# Nanobody design against an *Epibacterium ulvae* antibiotic biosynthesis monooxygenase

Target: MTSAPDIRIFLTGYIDIPETLYATVMAALPTHVALTRAERGCLTFEVSEDNAVSGRLRVFEIFKDQTAFDAHQLRTQQSQWYQITREIPRHFQTAVGHPPETR

Starting nanobody, numbered sequentially along the chain: QVQLQESGGGLVQAGGSLRLSCAASGRTVSIIAMAWFRQTPGKEREFVAAINTEEGITLYADSVKGRLTISRGNAKNTVSLQMNVLKPDDTAVYYCAALVLEPGRLELYWGQGTQVTVSS

Predicted structure:
Amino acid sequence: MTSAPDIRIFLTGYIDIPETLYATVMAALPTHVALTRAERGCLTFEVSEDNAVSGRLRVFEIFKDQTAFDAHQLRTQQSQWYQITREIPRHFQTAVGHPPETR
Amino acid sequence: QVQLQESGGGLVQAGGSLRLSCAASGRTVSIIAMAWFRQTPGKEREFVAAINTEEGITLYADSVKGRLTISRGNAKNTVSLQMNVLKPDDTAVYYCAALVLEPGRLELYWGQGTQVTVSS
């Protein structure tokens, strides 16, 4: 038997937080992290500040499959996190079975 | 309205420790997270640490990981910041903040700040 293909969903990227939202976003981030990590199909959810670009949060996410990723997107869109951050452009890339190529 | 009162700042030698505390009063049932920020003259306010009130999940700035610890305090609606192995670069005014769920919005409230000075 051949091994099953790796169907995990990887997401990497960043958002640039406007100065006026910075403190509110950072104060809300632990709750967003907690709720995301509690999702059944969330394998990894890491968010950190970029030391080189002021106000930039970098993200690295792994979900067990597309269904888990879609559920995460839906829950996020209904969350207080989304209400705070909805106008902030996302610079995200996704890939199946491996992290997106860095650039 | 929520009011925040910081305490515990002061002067300490490099390598030393301090414990900051922040007590919230007023309409505190709606607080969903509390945080510490710091500011040095001429720089923008910098995130230090945050904790959500329900789960106690924490987040730290990379510059302070392993040295500073945010926790919920002994008294209700308090947080503390345990500061160990302090460096001169940790010198700043430290501000407590509370994220409050208001009808139709989230709002951030600030304390007055407490000075921490780390001498080399």
């Amino acid at each position: 038997m051949t091994s099953a293909p790796d169907i995990r969903i990887f997401l990497t990227g960043y958002i640039d937080i406007p100065e006026t939202l910075y403190a509110t976003v950072m104060a809300a981030l632990p709750t967003h992290v907690a709720l995301t990590r509690a999702e059944r199909g969330c394998l990894t959810f890491e968010v950190s500040e970029d030391n080189a670009v002021s106000g930039r949060l970098r993200v690295f996410e792994i979900f067990k499959d597309q269904t888990a990723f879609d559920a995460h997107q839906l829950r996020t869109q209904q969350s207080q996190w989304y209400q705070i951050t909805r106008e902030i452009p996302r610079h995200f890339q996704t890939a199946v079975g491996h992290p997106p190529e860095t650039r | 309205q929520v009011q925040l009162q910081e305490s515990g700042g002061g002067l300490v030698q490099a390598g030393g420790s301090l414990r900051l505390s922040c007590a919230a009063s007023g309409r505190t049932v709606s607080i969903i997270a509390m945080a510490w920020f710091r500011q040095t003259p001429g720089k923008e306010r910098e995130f230090v640490a945050a904790i959500n009130t329900e789960e106690g999940i924490t987040l730290y700035a990379d510059s302070v990981k392993g040295r500073l610890t945010i926790s919920r305090g002994n008294a209700k609606n308090t947080v503390s910041l345990q500061m160990n192995v302090l460096k001169p670069d940790d010198t700043a005014v430290y501000y407590c903040a509370a994220l409050v769920l208001e009808p139709g919005r989230l709002e951030l409230y600030w304390g007055q700040g407490t000075q921490v000075t780390v001498s080399s």

All structures and binding effects here are computed, not measured.

## 1. Position 108

The edit is leucine 108 to histidine in the binder's CDR3, where the leucine rests against target Ala23. The variant scores far below the starting design, which remains the current lead. No reliable binding pose emerges, probably because a polar ring is a poor partner for alanine's methyl group.

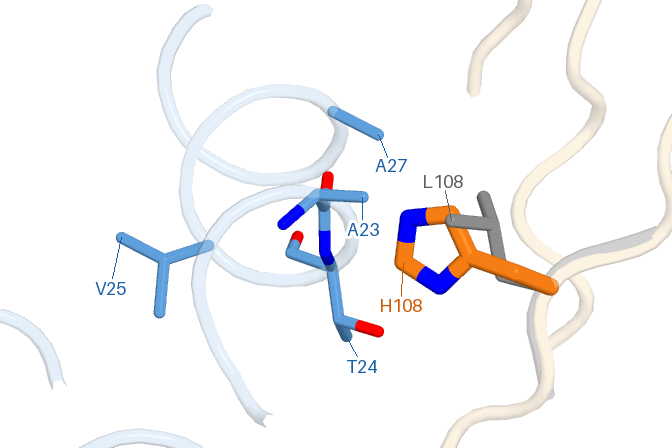
Leucine 108 to histidine on the lead's pose near target Ala23 and Thr24, with the old side chain gray, the new one orange and the target blue. In every panel, a dashed line is a polar contact in that particular model; some don't hold up in repeat predictions, and the text doesn't count them.

## 2. Positions 32, 33, 35 and 57

CDR1 takes isoleucine 32 to valine, alanine 33 to valine and alanine 35 to arginine, and CDR2 takes isoleucine 57 to valine. Ile32 grazes target Thr31 and Gln80, both alanines graze target Ala27, and Ile57 lies against target Ala34. The combination is predicted to diminish binding sharply, leaving no dependable pose. A long, charged arginine may not fit near Ala27, but its effect cannot be separated from the others.

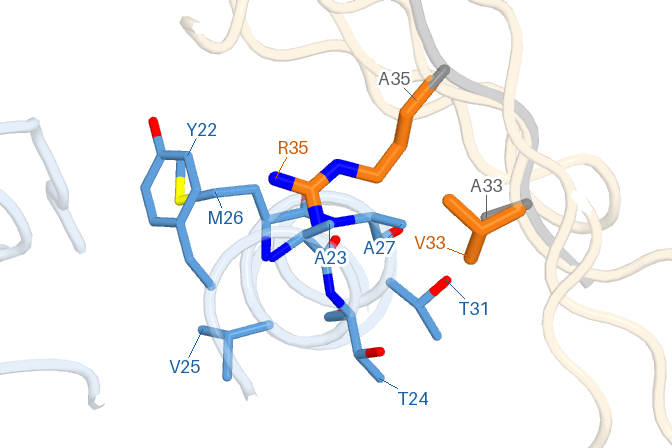
Alanine 35 to arginine and alanine 33 to valine on the lead's pose, near target Met26 and Ala27.

## 3. Positions 59 and 99

This variant pairs leucine 59 to glycine in CDR2 with leucine 99 to valine in CDR3. Leu59 meets target Leu29, while Leu99 covers target Ala27 and Ala28. It scores well below the current lead, and its placement is uncertain. Both edits remove nonpolar bulk, which could leave gaps along the target helix.

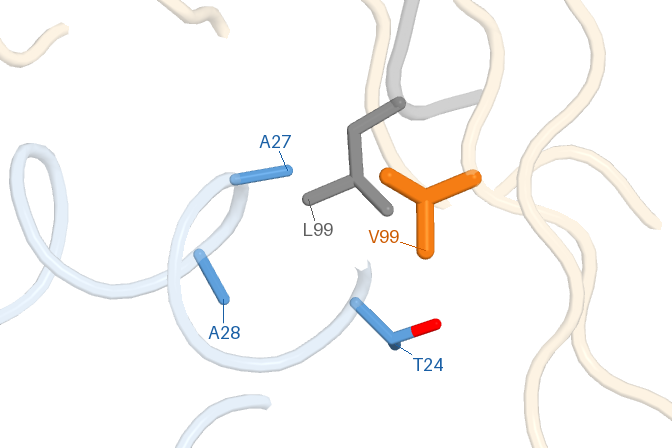
Leucine 99 to valine beside target Thr24, Ala27 and Ala28.

## 4. Position 32

Isoleucine 32 to glutamine changes a CDR1 residue that only brushes target Thr31 and Gln80. Predicted binding drops steeply, and no convincing complex forms. Such light contacts do not explain the loss, though isoleucine may help hold the loop in shape.

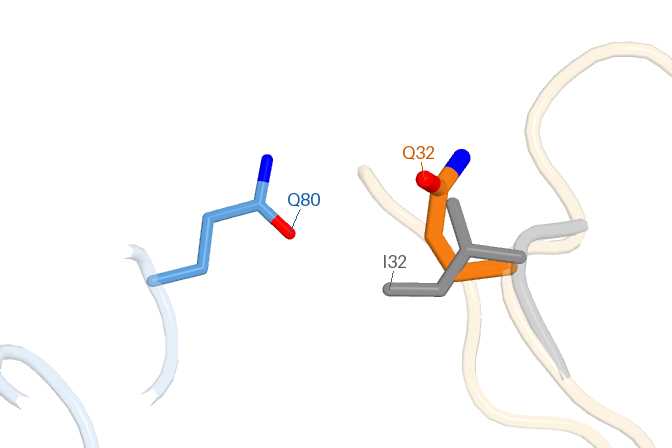
Isoleucine 32 to glutamine on the lead's pose, near target Gln80.

## 5. Positions 51 and 59

The edits, both in CDR2, are isoleucine 51 to tyrosine and leucine 59 to isoleucine. Ile51 skims target Pro30, and Leu59 sits against target Leu29. The pair scores far below the current lead, with no trustworthy pose. Position 51 usually faces into a nanobody's core, so a large ring there might distort CDR2.

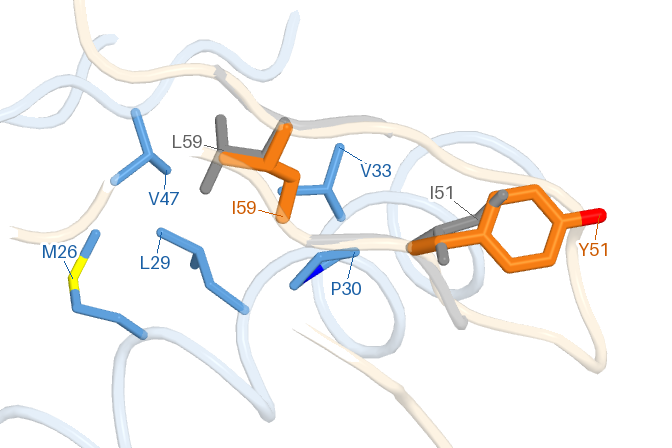
Leucine 59 to isoleucine and isoleucine 51 to tyrosine on the lead's pose, near target Leu29 and Pro30.

## 6. Positions 35, 51, 52 and 106

This variant combines alanine 35 to glycine, isoleucine 51 to tryptophan, asparagine 52 to leucine and leucine 106 to methionine. Ala35 and Ile51 lightly touch target Ala27 and Pro30, respectively. Asn52 lies against target Pro30 and Thr31, and Leu106 against target Gln80 and Ile84. The set is predicted to diminish binding greatly, and the pose becomes unreliable. Another aromatic at 51 is one suspect, as is the loss of polarity at 52.

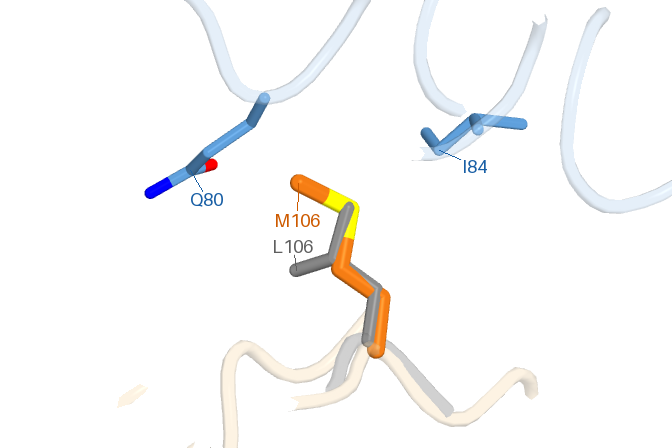
Leucine 106 to methionine on the lead's pose, beside target Gln80 and Ile84.

## 7. Position 52

Asparagine 52 to phenylalanine alters the CDR2 side chain nestled against target Pro30 and Thr31. The variant scores far below the current lead and has no settled placement. Phenylalanine is bulkier and cannot pair with threonine's hydroxyl, so this site probably prefers something small and polar.

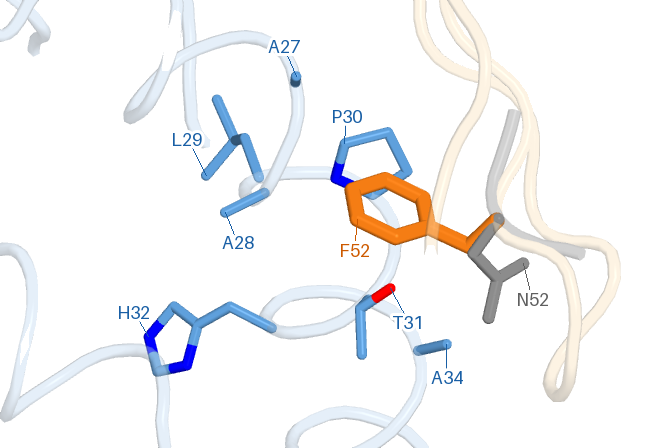
Asparagine 52 to phenylalanine on the lead's pose, near target Pro30 and Thr31.

## 8. Position 55

Glutamate 55 to threonine replaces a CDR2 residue in marginal contact with target Leu35. The edit is predicted to diminish binding severely, and no credible pose remains. The original contact is too slight to account for this.

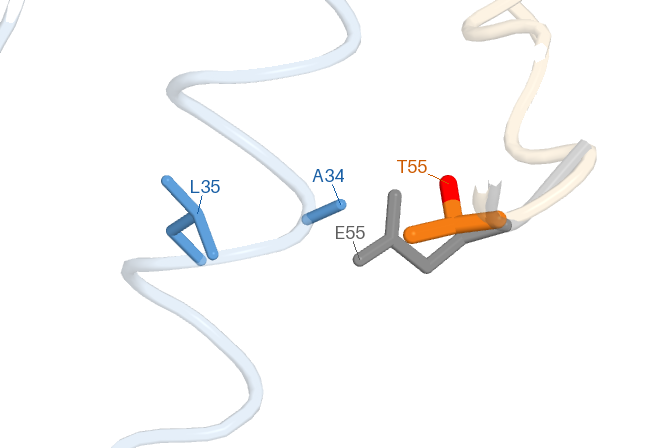
Glutamate 55 to threonine on the lead's pose, near target Ala34 and Leu35.

## 9. Position 33

Alanine 33 to serine adds a hydroxyl in CDR1, where the alanine just reaches target Ala27. The edit is predicted to boost binding, and this variant becomes the current lead. Ser33 forms a hydrogen bond to the backbone of Ala27, while framework Phe37 loses its contact with target Tyr22. The hydroxyl likely anchors the loop while adding little bulk.

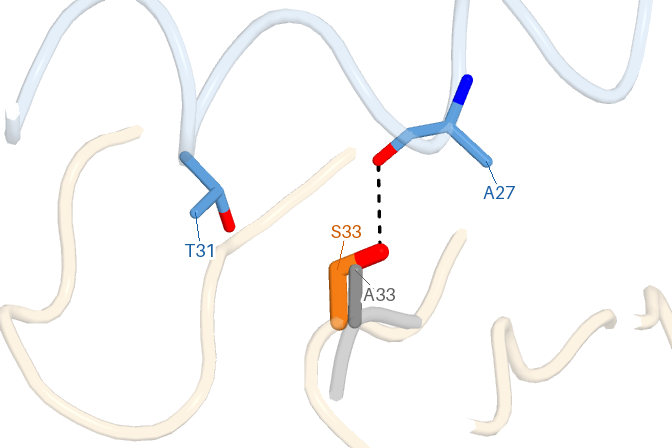
Alanine 33 to serine beside target Ala27 and Thr31.

## 10. Positions 33 and 50

Serine 33 to glycine comes with alanine 50 to arginine in CDR2. Ser33 bonds to the target's Ala27 backbone, and Ala50 sits against target Pro30. Together they score far below the current lead, without a dependable pose. Glycine lacks the hydroxyl, and arginine may crowd the proline; either could be responsible.

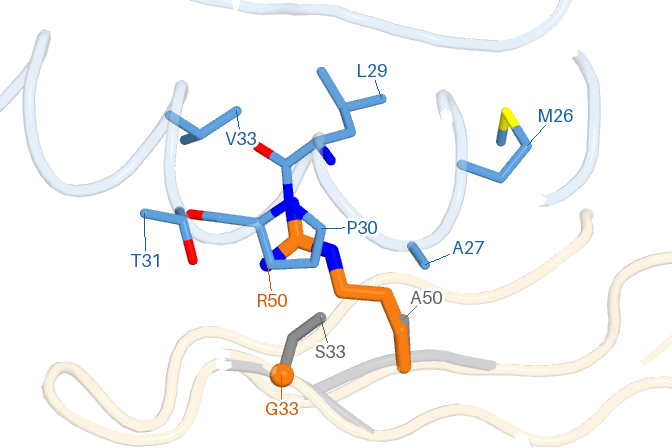
Alanine 50 to arginine and serine 33 to glycine on the lead's pose, near target Ala27 and Pro30.

## 11. Positions 57 and 108

The edits are isoleucine 57 to serine and leucine 108 to lysine, at residues that cover target Ala34 and Ala23, respectively. Modelled binding falls heavily, and the binder's position is left in doubt. Both edits put polar groups against target methyls, which probably costs hydrophobic contact, as histidine at 108 may have done.

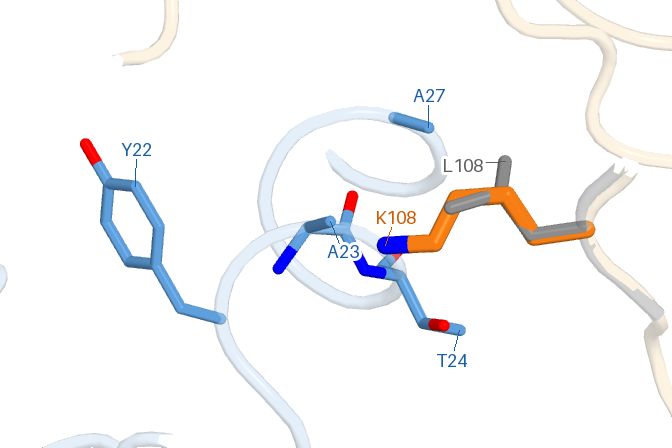
Leucine 108 to lysine on the lead's pose, near target Ala23 and Thr24.

## 12. Positions 50, 59, 99 and 101

CDR2 receives alanine 50 to glycine and leucine 59 to serine, and CDR3 receives leucine 99 to isoleucine and leucine 101 to glutamate. In that order, the original residues contact target Pro30, Leu29, the Ala27 and Ala28 pair, and Gln80. The variant scores far below the current lead and yields no reliable complex. Stripping or reshaping so much nonpolar surface is a plausible cause, though no edit can be singled out.

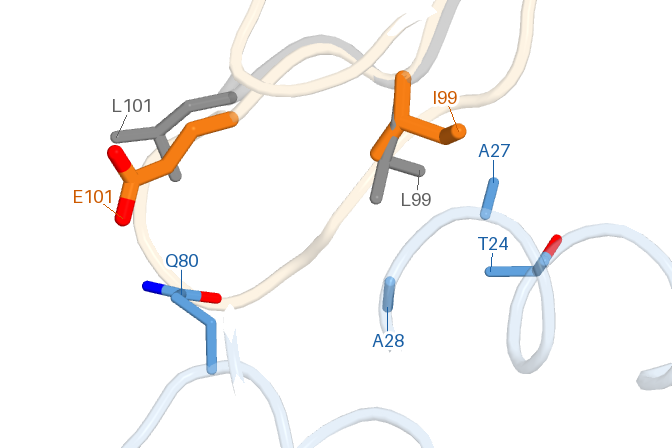
Leucine 99 to isoleucine and leucine 101 to glutamate on the lead's pose, near target Ala27, Ala28 and Gln80.

## 13. Positions 52 and 55

Asparagine 52 to aspartate accompanies glutamate 55 to serine. In the current lead, Asn52 meets target Pro30 and Thr31, and Glu55 leans on target Ala34. The variant scores above the lead and replaces it, so both edits carry forward. Asp52 keeps the old contacts, reaches Ala34 and forms a hydrogen bond to Thr31, while Ser55 only brushes Ala34. A compact hydrogen bond acceptor plausibly suits the threonine, although the gain belongs to the pair.

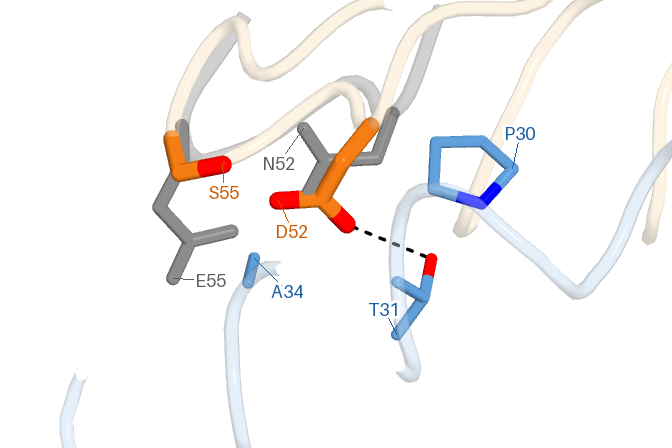
Asparagine 52 to aspartate and glutamate 55 to serine beside target Pro30, Thr31 and Ala34.

## 14. Positions 33, 55, 57 and 108

This variant carries serine 33 to arginine, serine 55 to asparagine, isoleucine 57 to phenylalanine and leucine 108 to valine. Ser33 bonds to the target's Ala27 backbone, Ser55 skims target Ala34, Ile57 spans target Val33 and Ala34, and Leu108 meets target Ala23. The set is predicted to diminish binding sharply, with no convincing pose. Arginine seems too large for the serine's site, but the other edits may contribute.

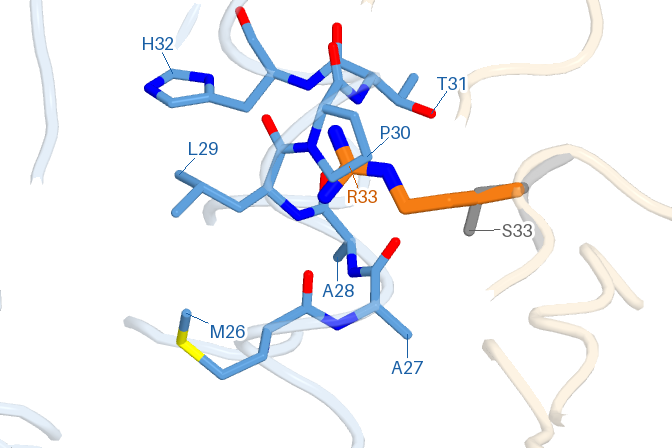
Serine 33 to arginine on the lead's pose, near target Ala27 and Thr31.

## 15. Positions 53, 57, 103 and 106

The CDR2 edits are threonine 53 to tryptophan and isoleucine 57 to leucine; the CDR3 edits are proline 103 to aspartate and leucine 106 to proline. Thr53 and Pro103 have no lasting contact with the target. Ile57 rests on target Val33 and Ala34, and Leu106 on target Gln80 and Ile84. The combination is predicted to boost binding and becomes the current lead.

Leu57 adds target Pro30 to the earlier contacts and Pro106 adds target Gln83, while Trp53 and Asp103 still make no steady contact. The binder's unedited Ile32 now settles against target Thr31 and forms a backbone hydrogen bond with it. Broader packing may explain the gain, but no edit is tested alone.

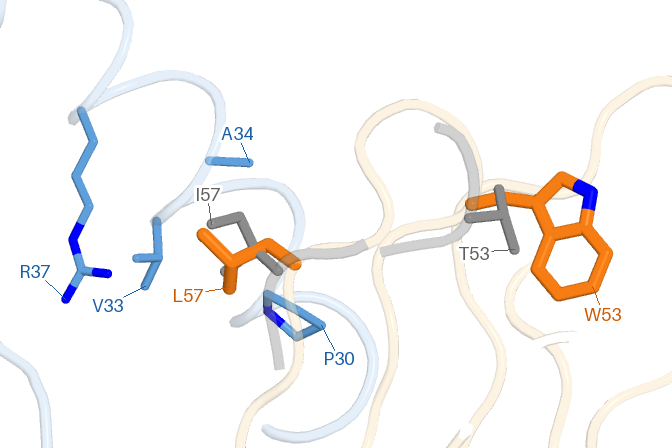
Isoleucine 57 to leucine and threonine 53 to tryptophan, with target Pro30, Val33, Ala34 and Arg37.

## 16. Positions 59 and 104

Leucine 59 to isoleucine is paired with glycine 104 to threonine in CDR3. Leu59 lies against target Leu29 and Pro30, and Gly104 grazes target Gln83. The variant scores about level with the current lead, which stays. Both new residues keep those contacts, though the binder's Ile32 loses its backbone bond to target Thr31. Isoleucine appears to supply similar nonpolar bulk, which points toward tyrosine 51 as the problem in variant 5, albeit in a different background.

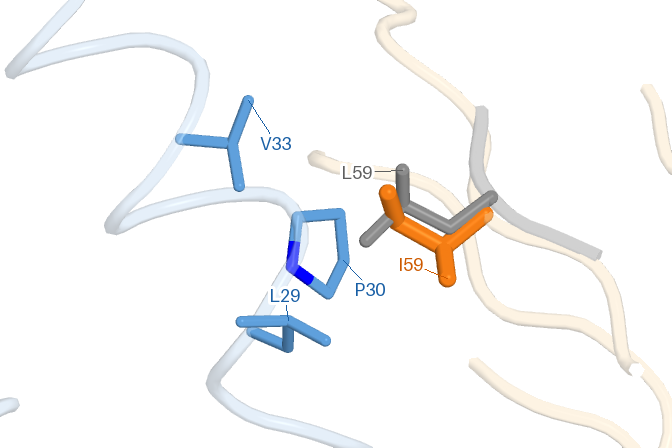
Leucine 59 to isoleucine beside target Leu29, Pro30 and Val33.

## 17. Positions 33, 51, 57 and 101

The edits are serine 33 to methionine, isoleucine 51 to leucine, leucine 57 to isoleucine and leucine 101 to isoleucine. Ser33 bonds to the target's Ala27 backbone and Ile51 skims target Pro30. Leu57 covers target Pro30, Val33 and Ala34, and Leu101 meets target Gln80. The variant scores far below the current lead, with no trustworthy pose. Methionine is the least conservative edit, trading the hydroxyl for bulk, so it is a likely but unproven cause.

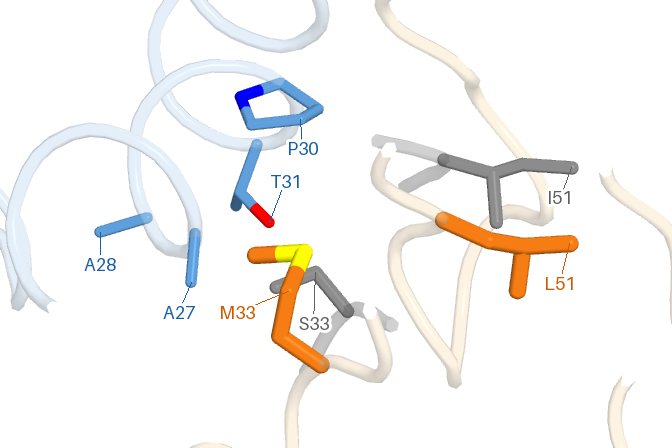
Serine 33 to methionine and isoleucine 51 to leucine near target Ala27, Pro30 and Thr31.

## 18. Positions 58 and 104

Threonine 58 to alanine in CDR2 joins glycine 104 to aspartate. Thr58 has no stable target contact, and Gly104 just reaches target Gln83. Predicted binding is essentially unchanged, and neither edit is kept. Ala58 also lacks steady contact, while Asp104 gains a backbone hydrogen bond to Gln83. A bond at the edge of the interface may add little because water competes for it.

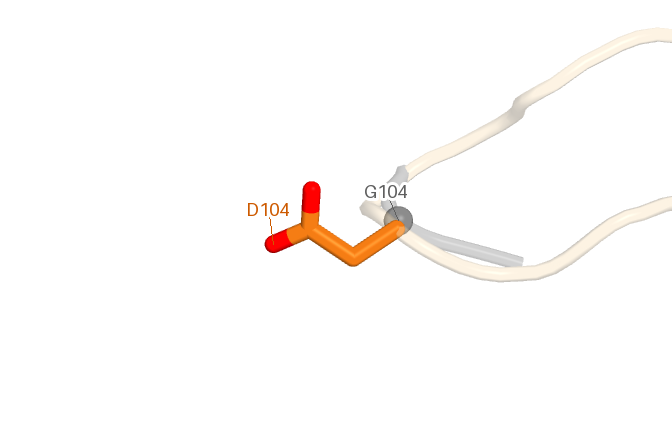
Glycine 104 to aspartate in the binder.

## What the predictions favor

The best design is variant 15, which scores far above the start and has a confidently modelled interface. It carries Ser33, Asp52, Trp53, Ser55, Leu57, Asp103 and Pro106.

Final nanobody: QVQLQESGGGLVQAGGSLRLSCAASGRTVSIISMAWFRQTPGKEREFVAAIDWESGLTLYADSVKGRLTISRGNAKNTVSLQMNVLKPDDTAVYYCAALVLEDGRPELYWGQGTQVTVSS

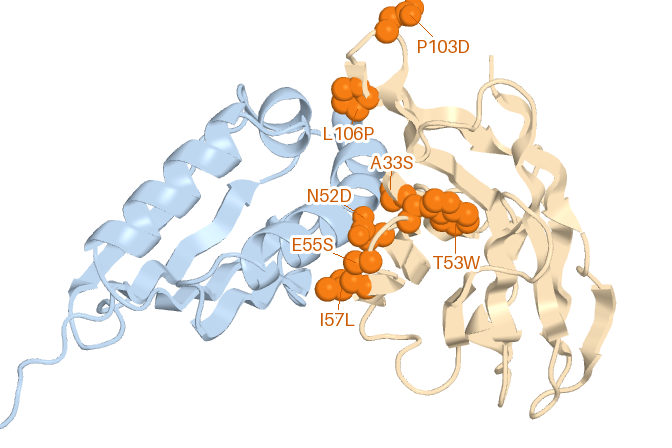
The final complex, with the target pale blue, the binder pale orange and side chains that differ from the start as orange spheres.

The predictions favor close nonpolar cover of the target's helical surface from Tyr22 to Ala34. Framework Phe37, Phe47 and Trp110 join Leu108 around target Tyr22, Ala23, Thr24 and Met26. Leu99 covers target Ala27 and Ala28, while Ala50, Leu57 and Leu59 surround target Pro30, with isoleucine apparently acceptable at 59. Leu101 and Pro106 extend the interface to the target helix bearing Gln80, Gln83 and Ile84.

Small polar side chains are favored where they find a partner: Ser33 for the target's Ala27 backbone and Asp52 for target Thr31, which the binder's Ile32 also engages.

The clearest things to avoid, each tested alone, are histidine at 108, glutamine at 32, phenylalanine at 52 and threonine at 55. Combined edits also argue, less directly, against bulk at 33, 35 and 50, aromatics at 51, and shrinking or adding polarity to the aliphatic contacts. Framework Glu44 remains close to the like-charged target Glu19, and whether relieving that would help is untested.